# Minibinder design against a 2-oxoacid:acceptor oxidoreductase gamma subunit

An exposed stretch of strand and its neighbouring loops pose a mixed chemical problem: a binder must cover nonpolar side chains while accommodating backbone polar groups and nearby charges. Here the site belonged to the gamma subunit of a bacterial pyruvate/2-ketoisovalerate 2-oxoacid:acceptor oxidoreductase, and a 93-residue minibinder faced it with two helices. All structures and binding effects below came from computation, with nothing measured.

Target sequence: MIYKVLLAGDGGQGVQTIADLICRAAFKKGLEVTEIPNYGLEQRGGASLSFVQISDTKIGYPKFSCADLMLIISNQGRERSLAQKGANTQIIDIKDFKDELEAKKISSQNINIFFLKVLASFFEENGIFNKVDLEQVFEEKFGKKENWLEIKDIFNK

Starting binder: SIPELKEELKEAKTDLDQATDIQEHTVDLLNGYRAQLKAEVKANGGESEKVANLKAYIKEVEKQKKASEAIRKPYVADYNRVKKKLEKAEAAQ

Modelled complex:
């Protein structure tokens, strides 16, 4: 089984942080992972994409033409990811979370943490790794930050 | 004013740090794939399918490293510009 995840957003939204953490969680479960970033060339504030593959077998080519899951957290990310959308692609799009983000008072700087939680639930439901696996790598990354308690609270909402 | 320039410098530094983090992450990925390639060649020789895949990974990440450098460059310039403005203003008071 190879699970193909495209993460798409603007530069500065922490797309690469999400990619790094889900790859670390999967790797700790003994899975094979690849992570290939794609940045908007020659543009300040351009799109930031990450092509992630997670597998219980050897991963061959680093890119894919069709994603199994897309996380879209910006309008640019949505536009740049259209080429990887297939008939069976599951999409988690920030446009569908407007009311929840407002109700939970998620600031723009914490959007990546909120969606990391959404992804954790999704990967657990699909048997890729448990939320606990992601919590461990999340704490390794953020546990020394001054605002760690706020970040942890957002992740557990 | 000096207070306004100090705030502008703080914002420019934050933006530069974010671009630097992206560049450093890309370099870390590249170094990791290069280490995996070296280990694979040593263990299984240079003609394995895994070697071919790792070379493809490295080639793509090298392109993205160049992109991350290009993205960071204007942030460095902006930070230095604002820093120089602040230094001039402080010397003139």
């Amino acid at each position: 089984m190879i699970y193909k995840v495209l993460l798409a957003g603007d530069g500065g939204q922490g797309v690469q942080t999400i990619a790094d953490l889900i790859c670390r969680a999967a790797f700790k479960k003994g899975l094979e992972v690849t992570e290939i970033p794609n940045y908007g060339l020659e543009q300040r504030g351009g799109a930031s994409l990450s092509f992630v593959q997670i597998s219980d077998t050897k991963i061959g080519y680093p890119k894919f033409s069709c994603a199994d899951l897309m996380l879209i957290i910006s309008n640019q990310g949505r536009e740049r990811s259209l080429a990887q959308k297939g008939a069976n692609t599951q999409i988690i799009d920030i446009k569908d979370f407007k009311d929840e983000l407002e109700a939970k008072k998620i600031s723009s700087q914490n959007i990546n943490i909120f969606f990391l939680k959404v992804l954790a639930s999704f990967f657990e439901e699909n048997g890729i790794f448990n939320k606990v696996d992601l919590e461990q790598v999340f704490e390794e990354k953020f546990g020394k930050k001054e605002n760690w308690l706020e970040i942890k609270d957002i992740f557990n909402k | 004013s000096i207070p306004e320039l100090k705030e502008e410098l703080k914002e420019a530094k934050t933006d530069l740090d974010q671009a630097t983090d992206i560049q450093e992450h890309t370099v870390d990925l590249l170094n990791g794939y290069r280490a995996q390639l070296k280990a694979e060649v040593k263990a299984n020789g240079g003609e394995s399918e895994k070697v071919a895949n790792l070379k493809a990974y490295i080639k793509e990440v090298e392109k993205q490293k160049k992109a991350s450098e290009a993205i960071r460059k204007p942030y460095v310039a902006d930070y230095n510009r604002v820093k120089k403005k602040l230094e001039k203003a402080e010397a003139a008071q």

Each mutant was built on the best design so far and compared with it. Changes always refer to the binder.

## 1. L29H

L29, in helix 1, rested against E35 and P37 of the target strand. With histidine there, the design ranked far worse, and the complex could not be modelled reliably. A flat, polar ring was probably a poor substitute for a branched aliphatic group against proline.

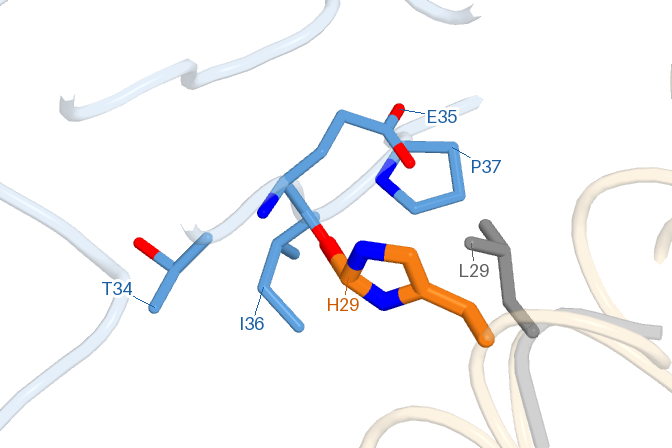
L29H beside target T34, E35, I36 and P37, with the old side chain in gray, the new one in orange and target residues in blue. These views use one predicted model apiece and draw its polar contacts as dashes; only those that persist from model to model count as bonds in the text.

## 2. N53H

N53, in helix 2, touched G60 in a target loop. Histidine was predicted to be neutral and was not kept. It touched the same glycine, which suggested that this contact could accept either polar side chain.

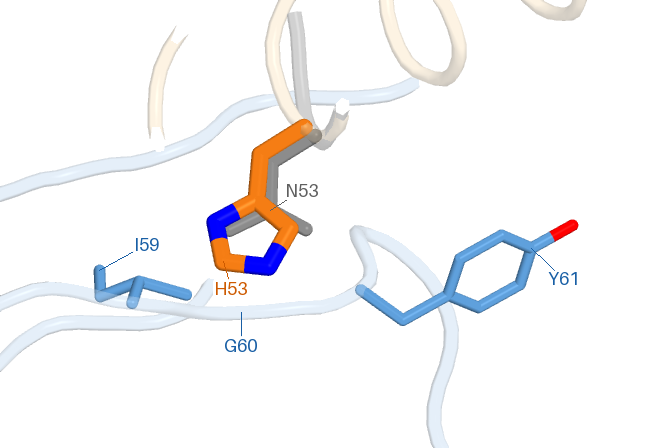
N53H near target I59, G60 and Y61.

## 3. L29E + Y57H

L29 covered target E35 and P37, while Y57, in helix 2, lay against target T34 and P62 and hydrogen-bonded to the backbone of I59 and G60. The predicted effect was strongly negative, with no dependable binding geometry. Glutamate may have been repelled by target E35, and histidine lacked tyrosine's reach, but their shares could not be separated.

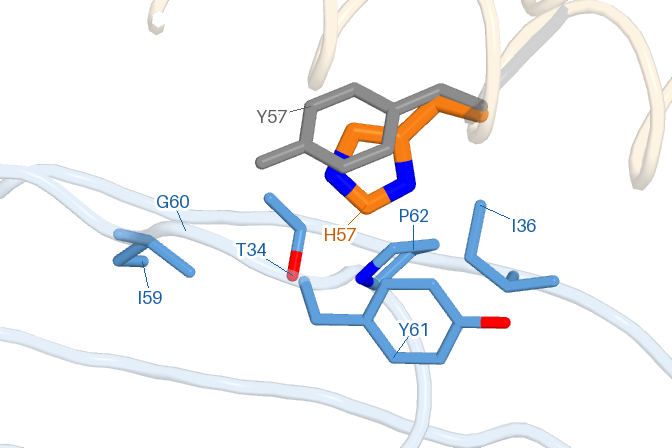
Y57H laid onto the earlier design's pose, near target T34, I36, G60 and P62.

## 4. I71Q

I71, in helix 2, leaned on target Y39. Glutamine was predicted to be highly deleterious and left the binder's placement uncertain. The aromatic ring likely needed a hydrophobic neighbour, whereas an amide is costly to shield from water.

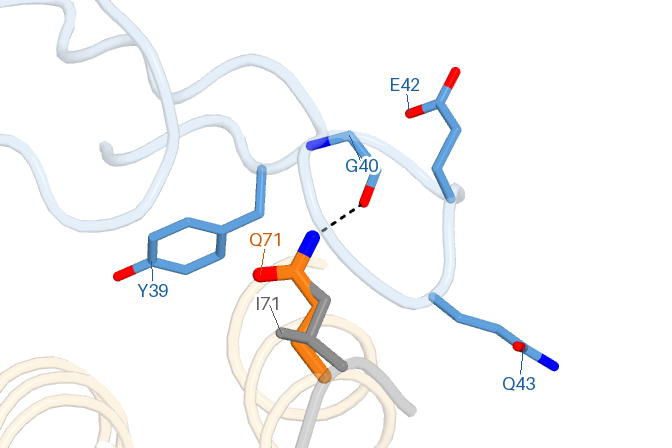
I71Q near target Y39, G40, E42 and Q43.

## 5. Y33R + D78A

Y33, in helix 1, hydrogen-bonded to the backbone of target E35 and touched I36; D78, in helix 2, formed a salt bridge with target R44. Predicted affinity decreased sharply, and no convincing complex emerged. The pair removed both a phenol suited to the strand and a charge partner, and either loss could have been responsible.

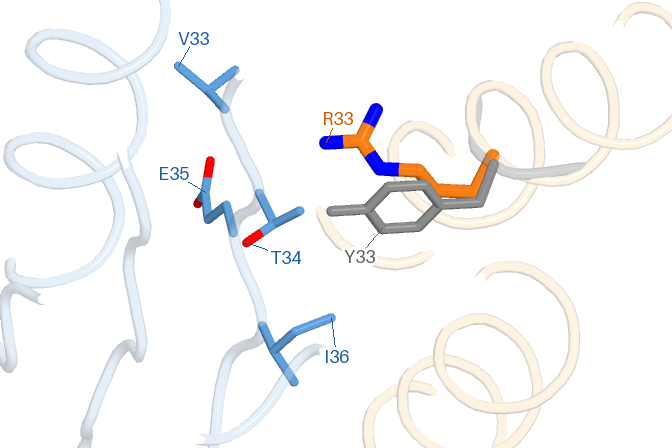
Y33R laid onto the earlier design's pose, beside target V33, T34, E35 and I36.

## 6. Y75R

Y75, in helix 2, lay against target R44. With arginine, the design ranked better and became the best design so far. R75 made no persistent contact with the target. Elsewhere, binder Q18 came against target G12, and the salt bridge between binder D78 and target R44 disappeared. These contacts did not explain the gain, though the tyrosine was evidently dispensable.

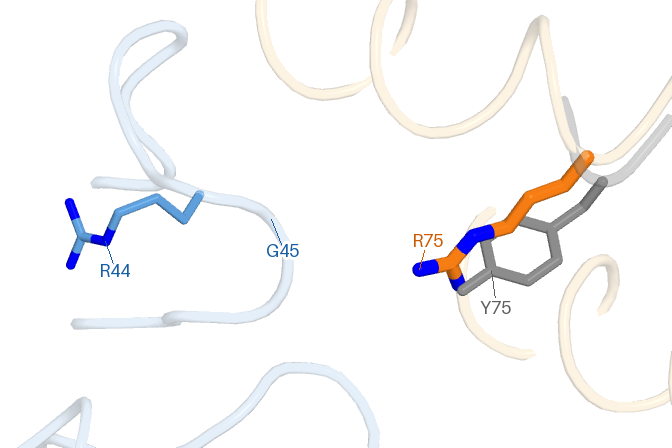
Y75R near target R44 and G45.

## 7. L29K + A67W

L29 sat on target E35 and P37, and A67, in helix 2, touched target Y39. The modelled interface deteriorated severely, to the point that no arrangement could be trusted. Lysine might have paired with target E35, but it also brought charge to a nonpolar contact, and tryptophan may have crowded target Y39. Neither change was tested alone.

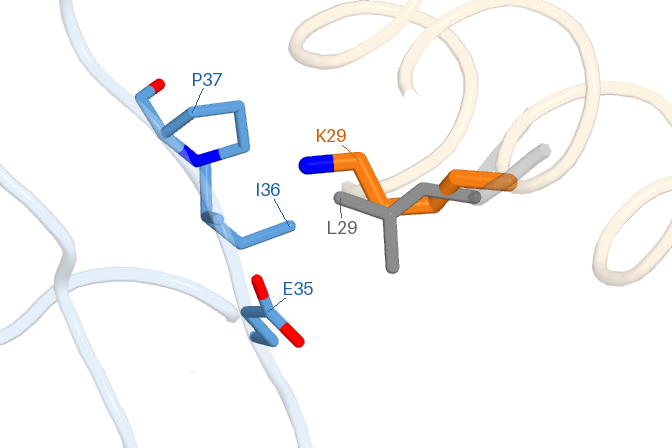
L29K laid onto the earlier design's pose, beside target E35, I36 and P37.

## 8. A70S

A70, in helix 2, only grazed target L41. Serine left predicted affinity essentially unchanged, so alanine stayed. S70 brushed target Q43 instead, consistent with a peripheral position where a small hydroxyl made little difference.

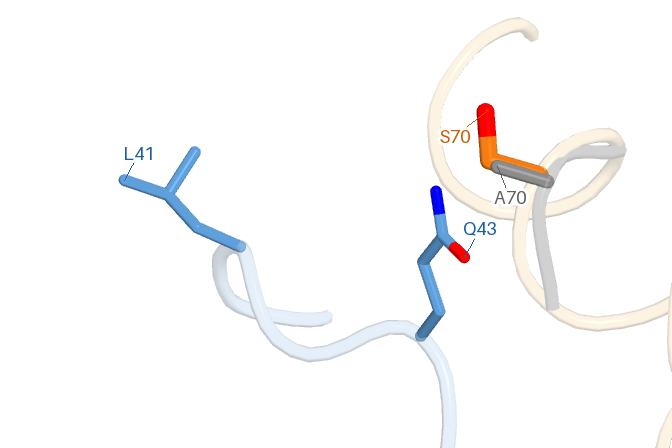
A70S near target L41 and Q43.

## 9. Y33H + Q64L

Y33 bonded to the target's E35 backbone and touched I36. Q64, in helix 2, lay along target P37, N38 and Y39 and hydrogen-bonded to the Y39 backbone. This mutant ranked far worse and had no well-defined docking. Leucine's side chain cannot hydrogen-bond and histidine is shorter than tyrosine, so either backbone bond, or both, may have been lost.

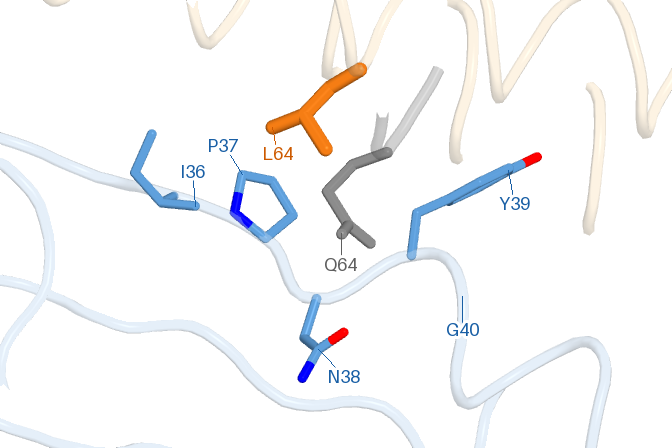
Q64L beside target I36, P37, N38, Y39 and G40.

## 10. L29M

Methionine replaced the leucine that met target E35 and P37. The predicted effect was strongly negative, and the model did not settle on a credible complex. Since methionine is also hydrophobic, the position seemed to depend on leucine's compact, branched shape as well as its nonpolar character.

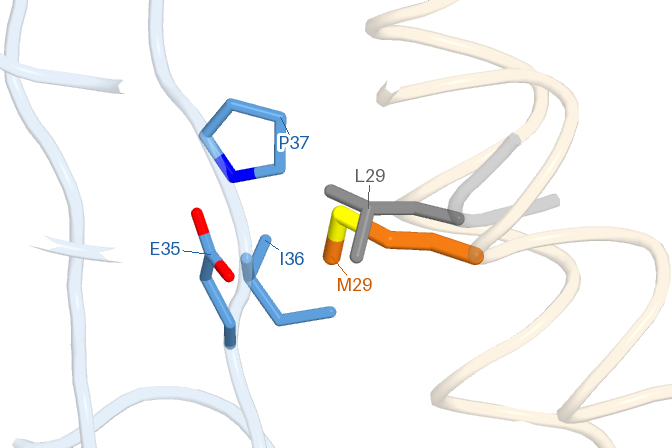
L29M beside target E35, I36 and P37.

## 11. Q64K

Lysine took the place of the glutamine that followed target P37 to Y39 and bonded to the Y39 backbone. Predicted affinity decreased steeply, with no reliable binding mode. Lysine can donate hydrogen bonds but cannot accept them, and its charge was probably hard to accommodate so close to the target's main chain.

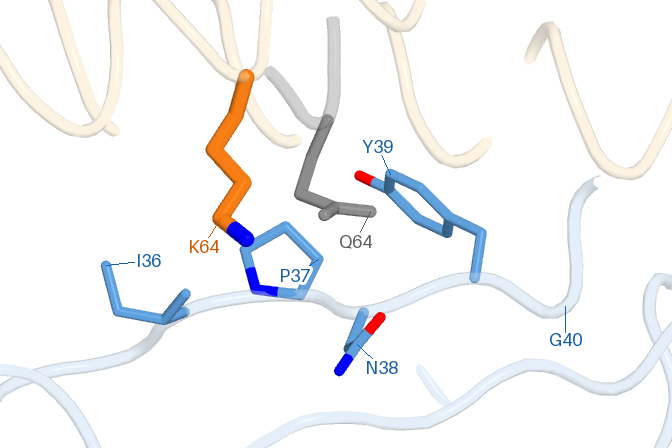
Q64K beside target I36, P37, N38, Y39 and G40.

## 12. E60Y

E60, in helix 2, touched target I36 and K63 and formed a salt bridge with the latter. Tyrosine was predicted to be deleterious. Y60 lay against target P62 and K63, having lost the salt bridge and the I36 contact. The ring apparently did not make up for them.

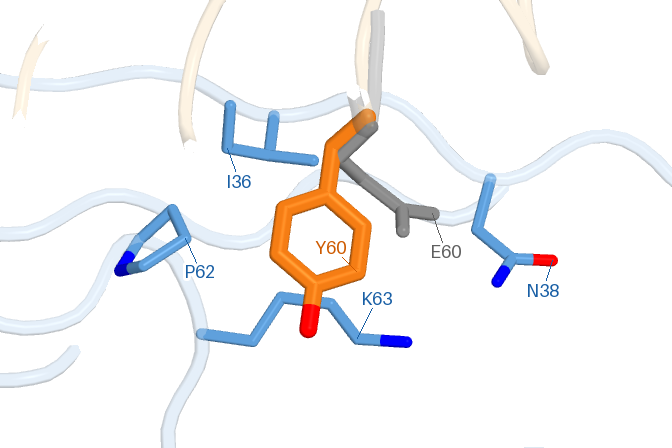
E60Y near target I36, N38, P62 and K63.

## 13. Q64F

Phenylalanine was substituted for the glutamine that fitted against target P37 and N38 and bonded to the Y39 backbone. The modelled interface deteriorated drastically, leaving the binder's position unresolved. Taken with lysine, this suggested a need for a slim, neutral amide, which a bulky ring without hydrogen-bonding groups could not mimic.

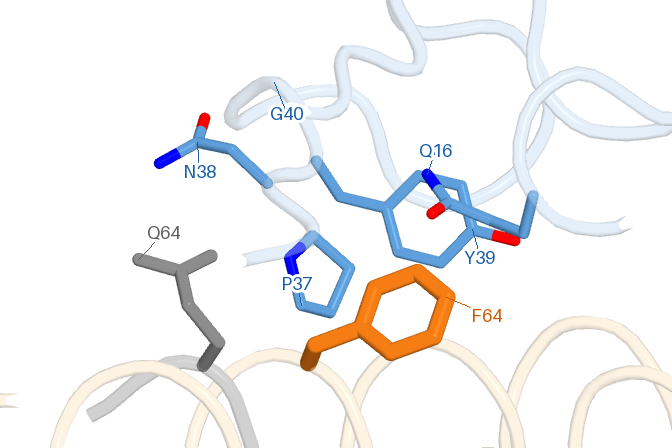
Q64F near target Q16, P37, N38, Y39 and G40.

## 14. S68Y

S68, in helix 2, was in contact with target Y39. The tyrosine mutant ranked far worse and yielded no trustworthy complex. There was probably too little room for a second ring where the helix approached target Y39 so closely.

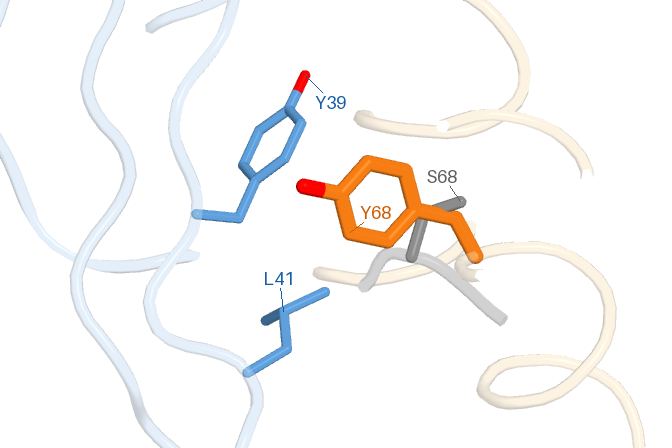
S68Y near target Y39 and L41.

## 15. A67I

A67 offered only a methyl group to target Y39. With isoleucine, predicted affinity increased, and the change was carried forward alongside Y75R. I67 kept the Y39 contact and also reached target L41. A medium-sized aliphatic group likely filled space between these hydrophobic side chains, where tryptophan may have been too large.

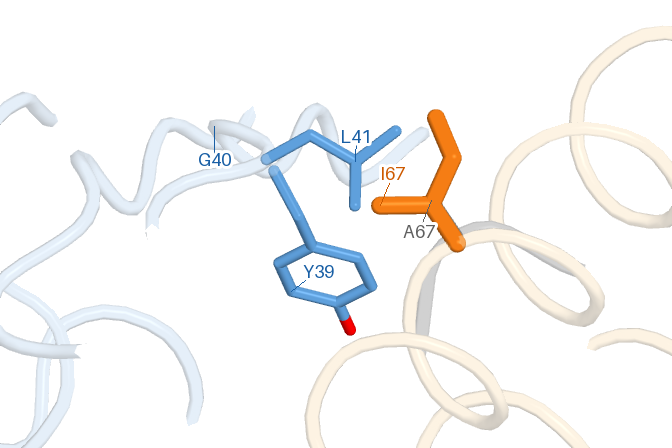
A67I beside target Y39, G40 and L41.

## 16. Y57D

Y57 rested on target T34 and P62 and bonded to the backbone of I59 and G60. Aspartate was predicted to be highly deleterious, and the docking became unreliable. A short carboxylate probably could not reach the same backbone groups, and it brought charge to a largely nonpolar patch.

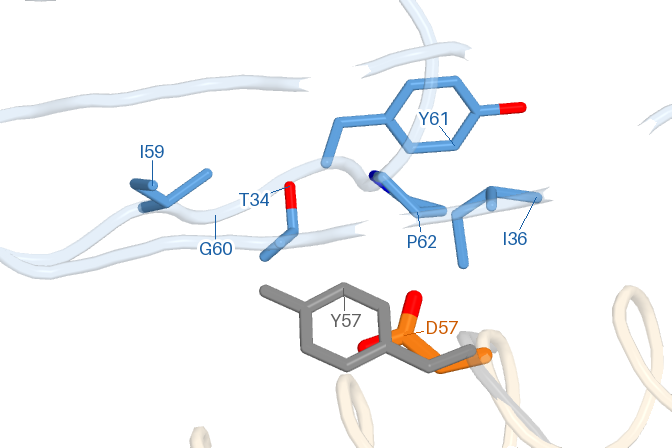
Y57D laid onto the earlier design's pose, near target T34, I36, G60 and P62.

## 17. A56I + Y57V

A56, in helix 2, touched target P62, next to Y57 with its contacts to target T34 and P62 and its bonds to the I59 and G60 backbone. The modelled interface improved, and both changes were kept.

I56 lay against target Y61 and P62, and V57 against target I36 and P62. Binder N53 exchanged simple contact with target G60 for a hydrogen bond to its backbone and also touched P62, while binder Y33 lost contact with target I36. Closer hydrophobic cover of the loop, together with the new bond, plausibly compensated for the tyrosine, although neither change could be credited alone.

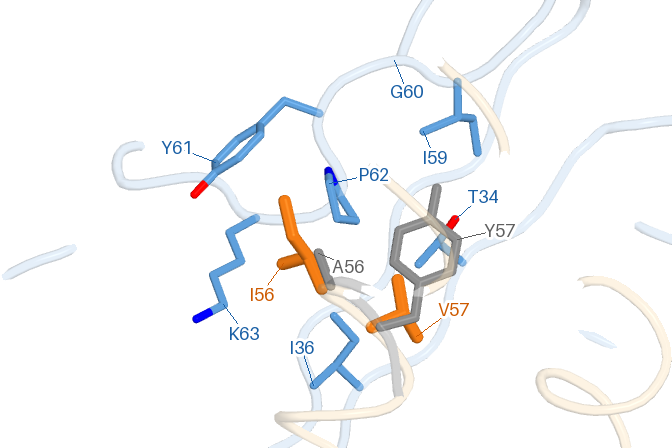
A56I + Y57V near target T34, I36, G60, Y61 and P62.

## What the target wants from a binder

The best design overall carried A56I + Y57V + A67I + Y75R. It ranked far better than the start, and its interface was predicted with confidence. The salt bridge between binder D78 and target R44 was present again in this model.

Final binder: SIPELKEELKEAKTDLDQATDIQEHTVDLLNGYRAQLKAEVKANGGESEKVANLKIVIKEVEKQKKISEAIRKPRVADYNRVKKKLEKAEAAQ

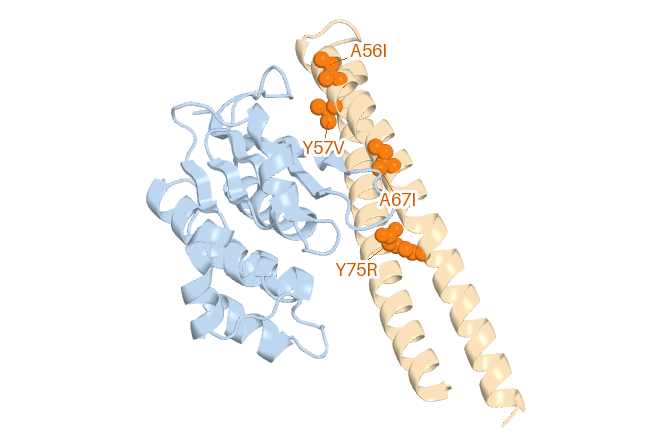
The final complex, with the target in pale blue, the binder in pale orange and side chains that differ from the start as orange spheres.

The predictions favored close, mostly aliphatic cover of target Y39 and its neighbours: isoleucine at binder positions 67 and 71, and a small residue at 68. Binder I22 and T26 also met this tyrosine but were never varied. Along the target strand, the models favored leucine at binder position 29 against P37, and glutamine at 64 to bond with the Y39 backbone. Binder H25 and Y33 kept their hydrogen bonds to target E35, though neither was tested alone.

Around target P62, the predictions favored branched hydrophobic residues at binder positions 56 and 57 as a pair, with glutamate at 60 to meet target K63. Binder positions 53 and 70 tolerated the polar replacements tried, and arginine was preferred to tyrosine at 75 for unclear reasons.

The models argued against replacing binder L29 or Q64, even with similarly hydrophobic or polar residues. They also disfavored an amide at binder position 71, a bulky ring at 68, aspartate at 57, and trading the charge at 60 for an aromatic ring.